The target is a carrier domain-containing protein from Pseudomonadota: MQLNFENLRPQIAKALDIDPADLEPTTILSGNEKWDSFAVLSVVALVTEHTGKQLTLPDVAKLGAVSDLVGLVQKLKGN

The starting antibody Fv, with each chain numbered sequentially: VH: EVQLVQSGAEVKKPGSSVKVSCKASGYTFTSQLMHWVRQAPGQGLEWIGYIRPRNGNTKYAQKFQGRVTLTSDKSTSTAYMELSSLRSEDTAVYYCARLDPKTLGLDVWGQGTTVTVSS VL: DIQMTQSPSSLSASVGDRVTITCRASEHGDYYLSWYQQKPGKVPKLLIYNTDSLEEGVPSRFSGSGSGTDFTLTISSLQPEDVATYYCQHTLNLILTFGQGTRLEIK

Predicted structure:
């Protein structure tokens, strides 16, 4: 479906300022030195764009890896 | 203690440039966006732009595109705003403020730098 | 471009009054709306983030609410130290836009 890792890869890689080809589902978000407030802001904006729903800040705090973000987008869209 | 300390007041002539510094302490400088906001006398807050200290990427309000340059120096934890081709309507207090990843709000502000543009 | 309209532009109220300030955005934002308080001669201070969350140290008489494009800041019982200008702030495409401000005075 359109809301999978591969479709989200370009936006997530841009948020982390890494080559999209280097992004993996296991890439760390929280705890990564590249998880700055721009990355957090970009991820929040990404979720709003794809789901129409704004993330809660506790939800953002729970994002450990890219797969958690992809799963959250899918969950919010399918609600 | 998190602090943003700005350079001192400036008096400038029309057509010149000004560069304001904002030195950060008490947090990891590269972890947070630095925003610049100004306030003309008796007026509201006006966003100028941000810089991403980790990589130097910037975004500017359209009104300032072409006249503003935001930079930063990781080694000194200092952000800079340079505004060129100054006009009298650029007279304002200029603030730096960081974007907190936990609140996504501008939680810490510098003390402000007054820039006066007069002939 | 986002247009942010605060209402009212200014108001005068008595100590103990319930005060309501509204902010309307022309479009949905990327994320949550914030409110700032600026007391005379002072720098702005983050008051509310995430639409309804109080920043540390903010008195509980302040509250925020709203969704989508319509947001409200409420002071349940106005105090003398609440004299300030209040600004809402919205983000779209990583561009910040402040409301024009609401100047609050004591009668």
């Amino acid at each position: 479906m359109q809301l999978n890792f591969e479709n989200l890869r370009p936006q997530i890689a841009k948020a982390l300022d890494i080559d999209p080809a280097d992004l993996e589902p296991t890439t760390i978000l929280s705890g990564n030195e590249k998880w700055d407030s721009f990355a957090v802001l970009s991820v929040v904006a990404l979720v709003t764009e794809h789901t129409g729903k704004q993330l809660t800040l506790p939800d953002v705090a729970k994002l450990g890896a890219v797969s958690d973000l992809v799963g959250l987008v899918q969950k919010l869209k399918g609600n | 203690e998190v602090q943003l300390v700005q350079s001192g007041a400036e008096v400038k002539k029309p057509g010149s440039s000004v560069k304001v510094s904002c030195k950060a302490s008490g947090y990891t400088f590269t972890s947070q966006l630095m925003h610049w906001v100004r306030q003309a006398p008796g007026q509201g807050l006006e966003w100028i732009g941000y810089i991403r200290p980790r990589n130097g990427n910037t975004k500017y309000a359209q009104k300032f595109q072409g006249r503003v340059t935001l930079t930063s120096d990781k080694s000194t934890s200092t952000a800079y705003m340079e505004l060129s081709s100054l006009r009298s309507e650029d007279t304002a207090v200029y603030y730096c403020a960081r974007l907190d990843p936990k609140t996504l709000g501008l939680d810490v502000w510098g003390q402000g730098t007054t820039v006066t543009v007069s002939s | 471009d986002i247009q942010m309209t605060q209402s009212p532009s200014s108001l005068s109220a008595s100590v103990g009054d319930r005060v309501t300030i509204t902010c309307r955005a022309s479009e949905h934002g990327d994320y949550y709306l914030s409110w700032y308080q600026q007391k005379p001669g002072k720098v702005p201070k983050l008051l509310i983030y995430n639409t309804d969350s109080l920043e540390e140290g903010v008195p509980s008489r302040f509250s925020g609410s709203g969704s989508g494009t319509d947001f409200t800041l409420t002071i349940s019982s106005l105090q003398p130290e609440d004299v300030a200008t209040y600004y809402c702030q919205h983000t779209l495409n990583l561009i910040l836009t402040f409301g024009q401000g609401t100047r609050l005075e004591i009668k």

Every structure and every binding outcome here comes from prediction, not measurement.

## Mutant 1

Heavy-chain Leu33Glu and Tyr50Leu together lower predicted affinity relative to the starting baseline. Both positions still pack on target Phe38, and Glu33 adds a hydrogen bond to its backbone, but light-chain Asp30 loses its packing on target Ala45. Placing a carboxylate beside a greasy ring may be costly, as may giving up an aromatic partner; the two effects cannot be separated.

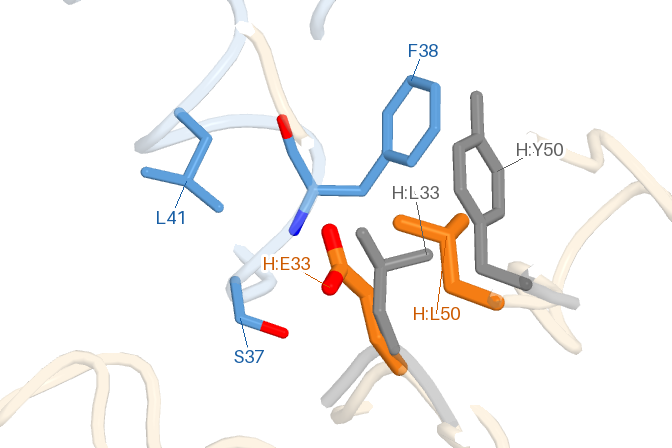
Heavy-chain Leu33Glu and Tyr50Leu, with old side chains in gray, new ones in orange, and target Ser37, Phe38 and Leu41 in blue. Only one of the repeated predictions is pictured each time, with dashes for its possible hydrogen bonds; the discussion ignores those that don't recur across predictions.

## Mutant 2

With heavy-chain Thr30Glu and light-chain Tyr49Arg, the modelled interaction gets weaker. Framework Tyr49 rests against target Leu57, whereas arginine only grazes it, so lost hydrophobic packing is a plausible cause. Position 30 hardly reaches target Asp36 either way, though glutamate does put a like charge nearby.

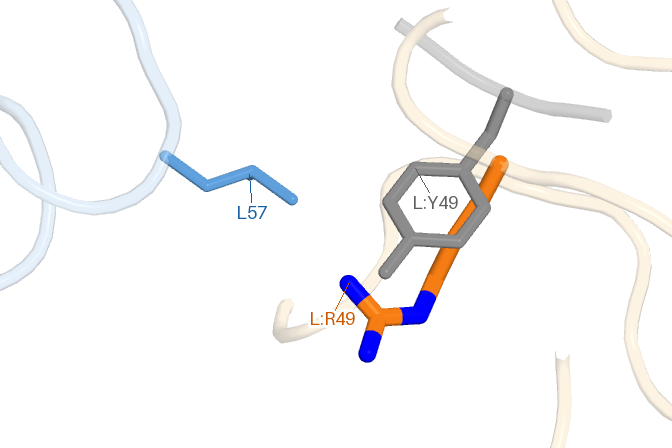
Light-chain Tyr49Arg beside target Leu57.

## Mutant 3

Heavy-chain Gln32Ser raises predicted affinity and becomes the baseline. Both glutamine and serine make only marginal contact with target Asp36 and Ser37, so the contacts do not explain the gain.

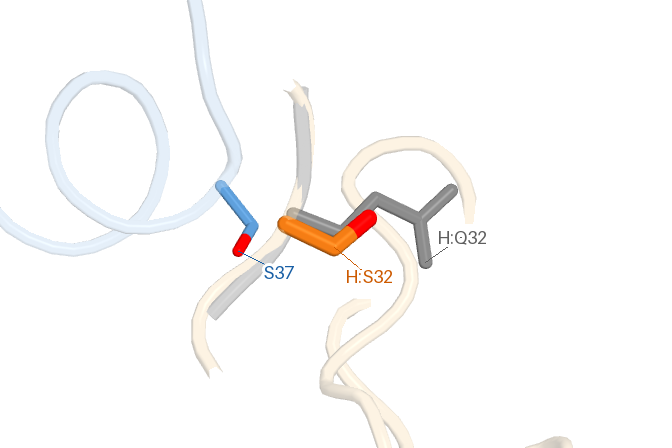
Heavy-chain Gln32Ser near target Ser37.

## Mutant 4

Combining heavy-chain Arg54Lys with light-chain Tyr32Asn weakens the modelled interaction. In the current baseline, Arg54 hydrogen-bonds to the backbone of target Glu33 and packs on Lys34; lysine keeps the charge and packing but loses the bond. Tyr32 lies against target Gln54 and Thr56, while the shorter asparagine just brushes Gln54. Either loss could matter.

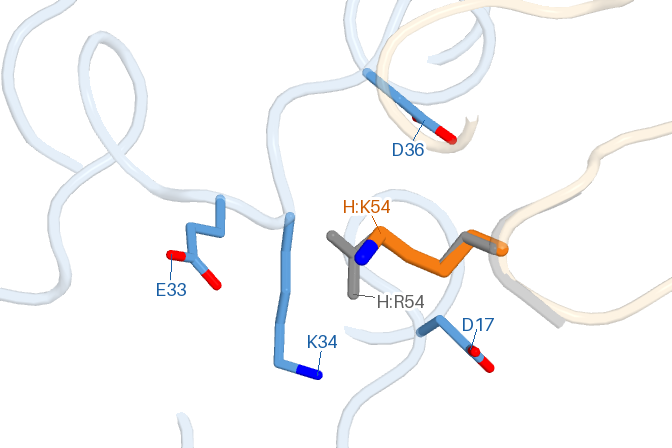
Heavy-chain Arg54Lys with target Asp17, Glu33, Lys34 and Asp36.

## Mutant 5

With heavy-chain Arg52Ile alone, predicted affinity is far lower. This CDR-H2 arginine forms a salt bridge with target Asp36, hydrogen-bonds to the Ala15 backbone and packs on Phe38. Isoleucine can supply neither polar interaction, which probably accounts for the drop, although the mutant cannot be placed reliably on the target.

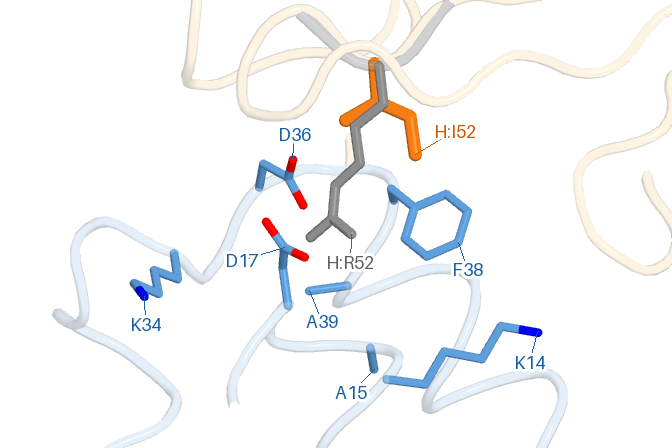
Heavy-chain Arg52Ile laid onto the baseline pose, near target Ala15, Asp36 and Phe38.

## Mutant 6

Heavy-chain Thr30Ser and Leu99Gly give lower predicted affinity. Position 30 stays peripheral. In CDR-H3, Gly99 keeps the backbone hydrogen bond to target Ser37 but has no side chain to pack there. The bonds from heavy-chain Ser31 to target Ser37 and from light-chain Asp30 to target Thr48 also disappear, suggesting a wider shift in fit.

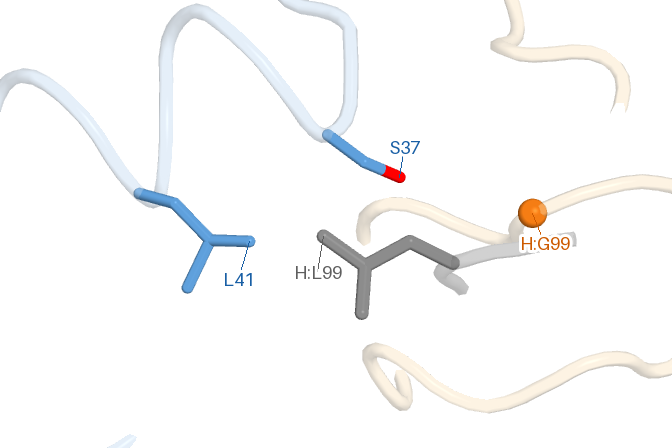
Heavy-chain Leu99Gly with target Ser37 and Leu41.

## Mutant 7

Heavy-chain Ser32Pro with light-chain Tyr32Arg leaves predicted affinity about the same, so the baseline stands. Proline, like serine, scarcely meets target Ser37. Arginine trades the tyrosine's packing on target Gln54 and Thr56 for glancing contacts, hinting that this ring is dispensable, unless the proline compensates.

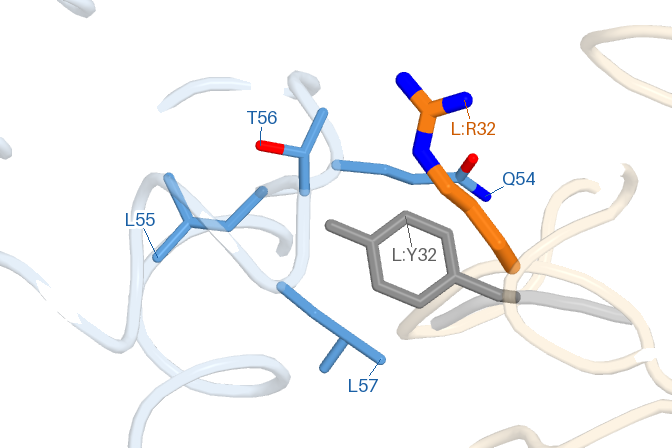
Light-chain Tyr32Arg alongside target Gln54, Leu55, Thr56 and Leu57.

## Mutant 8

Heavy-chain Tyr50Arg, Arg52Glu and Leu99Val come with light-chain Asp30Arg, and the modelled interaction gets much weaker. No trustworthy pose remains. The original residues cover target Ala15, Asp36, Ser37, Phe38, Ala45 and Thr48, so much of the interface changes at once. Glutamate facing target Asp36 would turn attraction into repulsion, making it a likely contributor.

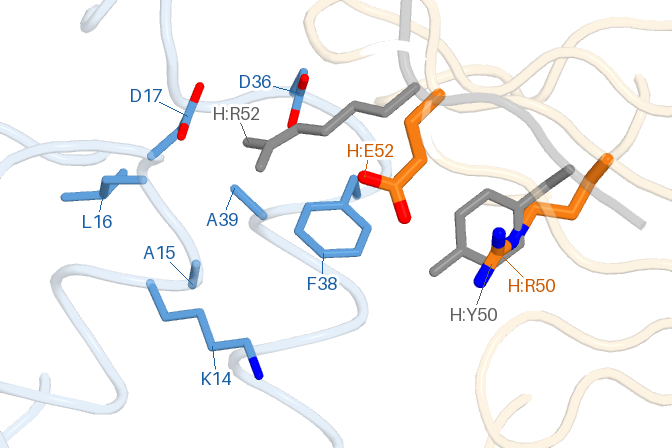
Heavy-chain Arg52Glu and Tyr50Arg near target Ala15, Asp17, Asp36 and Phe38.

## Mutant 9

After heavy-chain Arg52Ser, Leu99Tyr and Pro101Ser plus light-chain Asn50Tyr, predicted affinity is far lower. The new contacts are too uncertain to read. Serine cannot replace the salt bridge to target Asp36, but the mutations also alter residues packing on target Ser37 (Leu99 and Pro101) and Leu57 (Asn50), so the cause may be shared.

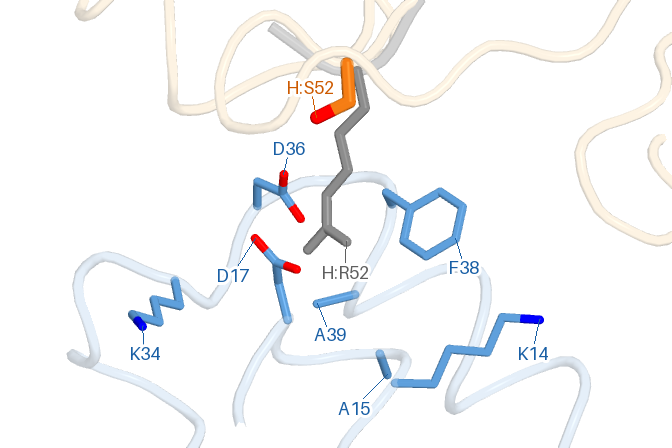
Heavy-chain Arg52Ser superimposed on the baseline pose, with target Ala15, Asp36 and Phe38.

## Mutant 10

Light-chain Tyr31Asn leaves the modelled interaction essentially unchanged and is not kept. This CDR-L1 position gives up packing on target Leu41 and Val44 but retains its backbone hydrogen bond to Gln54, and asparagine adds packing and another bond there. Elsewhere, light-chain Asp30 loses its contacts while heavy-chain Leu99 and light-chain Tyr32 pick up target Leu41 and Val44, respectively. Gains and losses seem to cancel.

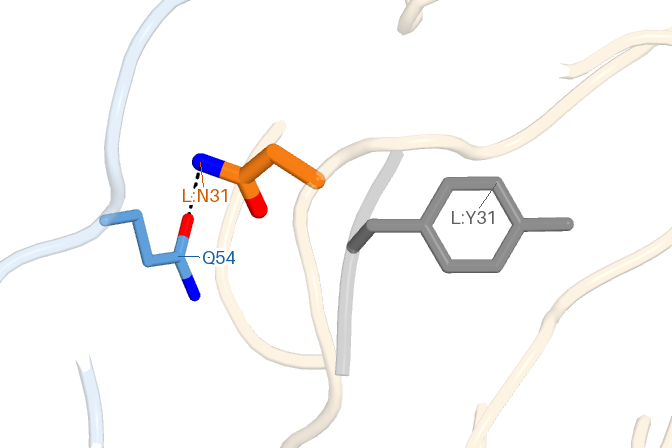
Light-chain Tyr31Asn by target Gln54, with the old binder laid onto the new pose.

## Mutant 11

Heavy-chain Leu99Ala makes the modelled interaction much weaker. Alanine loses both the packing and the backbone hydrogen bond at target Ser37. As in mutant 6, heavy-chain Ser31 and light-chain Asp30 lose their hydrogen bonds too, so leucine may help seat the target against both chains. Size alone is no explanation, since the glycine-containing mutant suffers less, perhaps because Gly99 keeps its bond.

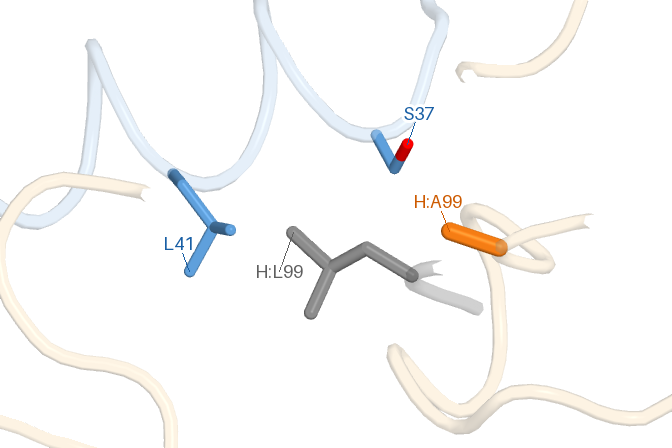
Heavy-chain Leu99Ala next to target Ser37 and Leu41.

## Mutant 12

With heavy-chain Leu104Tyr, predicted affinity falls sharply. This CDR-H3 leucine sits against Val40 and Leu41 on the hydrophobic face of a target helix. A longer, rigid ring with a polar tip may not fit there, though there is no dependable model of the complex to confirm that.

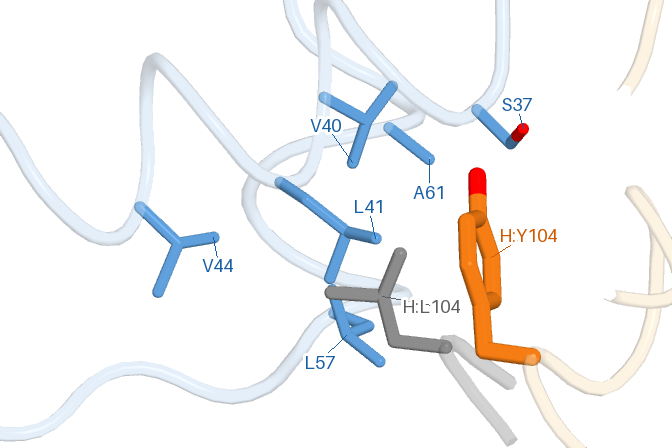
Heavy-chain Leu104Tyr among target Val40, Leu41, Val44 and Leu57.

## Mutant 13

Heavy-chain Pro101Lys and light-chain Tyr31Thr strengthen the modelled interaction, and both enter the baseline. Proline packs only on target Ser37; lysine keeps that contact, reaches Val40 and hydrogen-bonds to the Trp35 backbone. Its long hydrocarbon stem and terminal amine appear well suited to this mixed surface. Thr31 loses target Leu41 but holds Val44 and the backbone bond to Gln54, while heavy-chain Leu104 gains target Leu57. Lysine offers an attractive explanation, but neither mutation is tested alone.

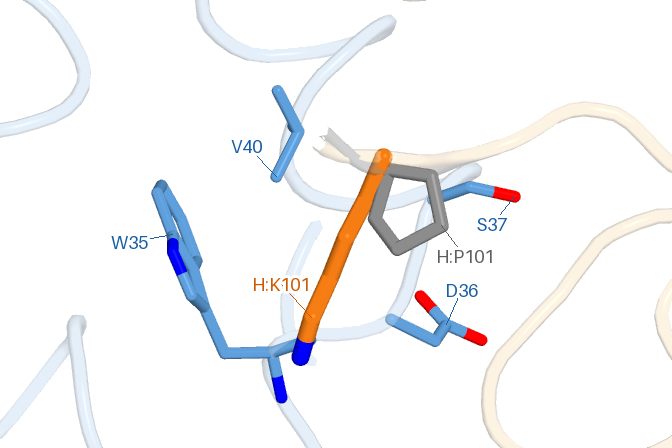
Heavy-chain Pro101Lys with target Trp35, Asp36, Ser37 and Val40.

## Mutant 14

Light-chain Thr31Tyr, Tyr32Gly, Asn50Asp and Thr91Ile give higher predicted affinity, and all four carry forward. The restored Tyr31 packs on target Val44 and now Leu57, keeping its backbone bond to Gln54. Gly32 surrenders a hydrogen bond to the target Leu55 backbone, and neither it nor Asp50 retains the earlier packing on Leu57. Ile91 meets target Leu41 as threonine does, but with a wholly nonpolar side chain, and heavy-chain Leu104 also gains contact there. Removing one ring may let its neighbor settle onto the hydrophobic patch, although the gain belongs to the set.

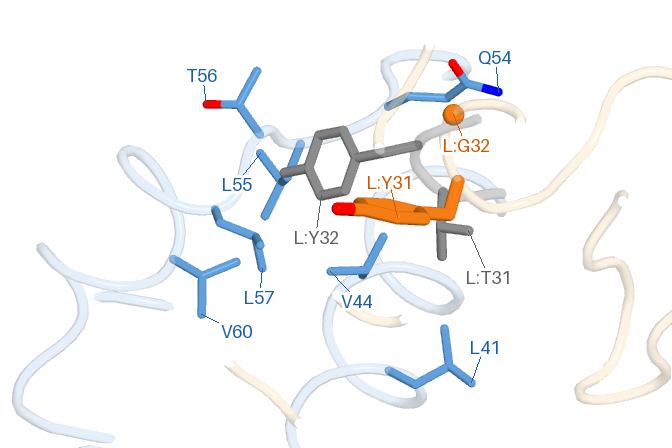
Light-chain Thr31Tyr and Tyr32Gly near target Val44, Gln54, Leu55 and Leu57.

## Mutant 15

With heavy-chain Ser31Gln, predicted affinity holds about level, and the baseline stays. Glutamine preserves the backbone-to-backbone bond with target Ser37, packs on Asp36 and hydrogen-bonds to the Glu33 backbone. However, heavy-chain Arg54 loses its own bond to Glu33 and sits near the like charge of target Lys34, which may offset the additions.

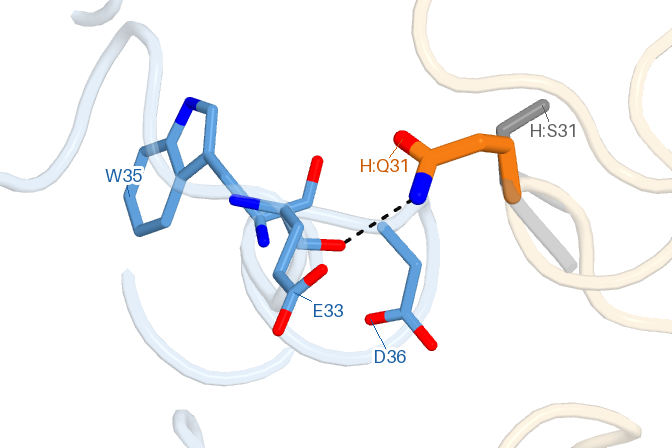
Heavy-chain Ser31Gln beside target Glu33, Trp35 and Asp36.

## Mutant 16

Heavy-chain Arg52Ile and Lys101Gly, together with light-chain Asp30Glu and Tyr31Phe, leave the modelled interaction far weaker. No reliable binding arrangement emerges. The heavy-chain mutations remove the side chains that bond to target Ala15, Asp36 and Trp35, and Arg52Ile already causes a large drop alone. Little can therefore be concluded about the conservative light-chain swaps, at positions that contact target Val44, Thr48 and Gln54 in the baseline.

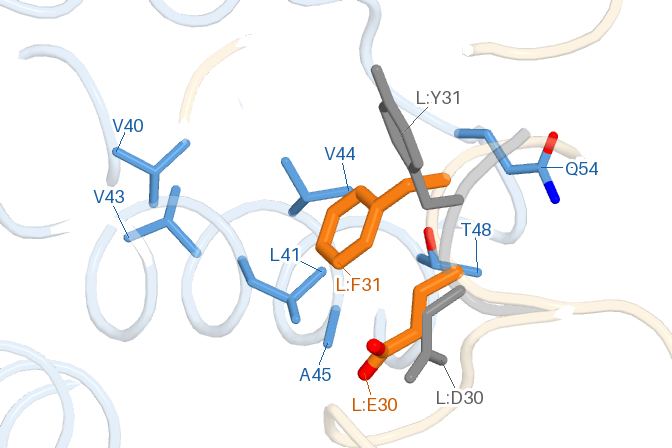
Light-chain Tyr31Phe and Asp30Glu overlaid on the baseline pose, with target Val44, Ala45, Thr48 and Gln54.

## Mutant 17

For heavy-chain Asn55Tyr, Asp100Ser and Leu104Met with light-chain Tyr31Pro, predicted affinity is much lower. Tyr55 still packs on target Asp17 but lacks asparagine's hydrogen bond, and heavy-chain Arg52 loses its bond to target Ala15. Pro31 gives up packing on target Val44 and Leu57 and the backbone bond to Gln54, possibly because proline has no amide hydrogen to donate. Met104 retains leucine's contacts and position 100 stays marginal, so the losses in CDR-H2 and CDR-L1 look the likelier causes.

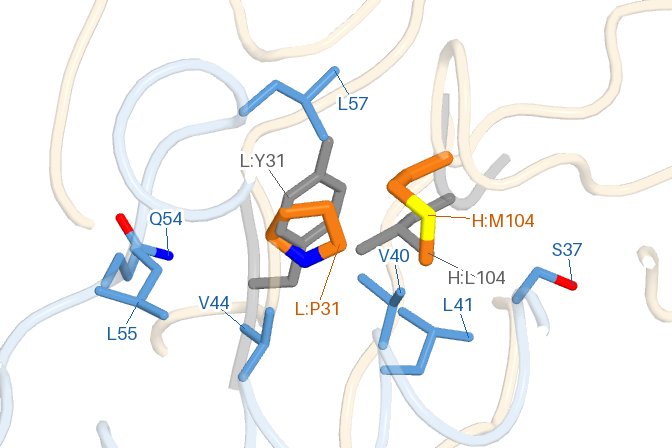
Heavy-chain Leu104Met and light-chain Tyr31Pro among target Val40, Leu41, Val44, Gln54 and Leu57.

## The resulting design

Mutant 14 is the best overall, with far higher predicted affinity than the start. It carries heavy-chain Gln32Ser and Pro101Lys plus light-chain Tyr32Gly, Asn50Asp and Thr91Ile, with light-chain position 31 back at its original tyrosine.

Its sequence is: VH: EVQLVQSGAEVKKPGSSVKVSCKASGYTFTSSLMHWVRQAPGQGLEWIGYIRPRNGNTKYAQKFQGRVTLTSDKSTSTAYMELSSLRSEDTAVYYCARLDKKTLGLDVWGQGTTVTVSS VL: DIQMTQSPSSLSASVGDRVTITCRASEHGDYGLSWYQQKPGKVPKLLIYDTDSLEEGVPSRFSGSGSGTDFTLTISSLQPEDVATYYCQHILNLILTFGQGTRLEIK

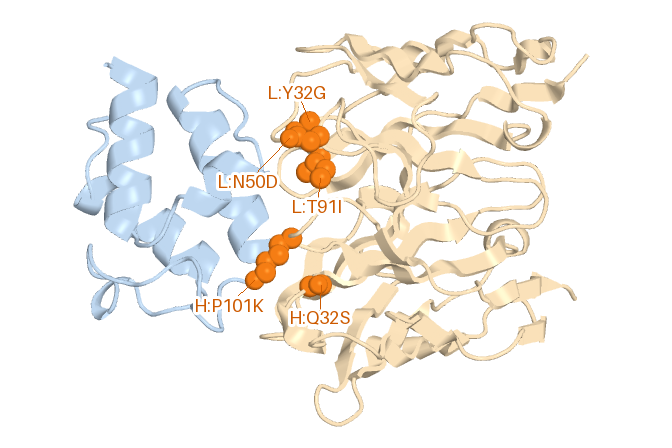
The whole final complex, with the target in pale blue, the binder in pale orange and side chains that differ from the start as orange spheres.

Around target Asp36 and Ser37, the predictions favor well-placed polar partners. That means heavy-chain Arg52 for the salt bridge, and backbone hydrogen bonds to Ser37 from heavy-chain positions 31, 33 and 99. Leucine is the preferred residue at 99, even though its side-chain packing on Ser37 is absent from the final model. Heavy-chain Lys101 and Asn55 add bonds to target Trp35 and Asp17, but their individual value is untested.

Along the target's hydrophobic surface, the predictions favor aliphatic and aromatic cover. Heavy-chain Leu33 and Tyr50 meet target Phe38; heavy-chain Leu104 and light-chain Ile91 and Leu94 surround target Leu41; and light-chain Tyr31 and Tyr49 cover target Leu57. CDR-L1 accepts several side chains at positions 31 and 32, and every tolerated substitution at 31 keeps the backbone bond to target Gln54.

The changes most clearly disfavored are in the heavy chain: replacing Arg52 with an uncharged or acidic residue, trimming Leu99, and putting tyrosine at 104. Combined mutants also caution against charge at heavy-chain 33 or light-chain 49, and against proline at light-chain 31. Extra hydrogen bonds bring little predicted benefit when existing contacts are lost in exchange.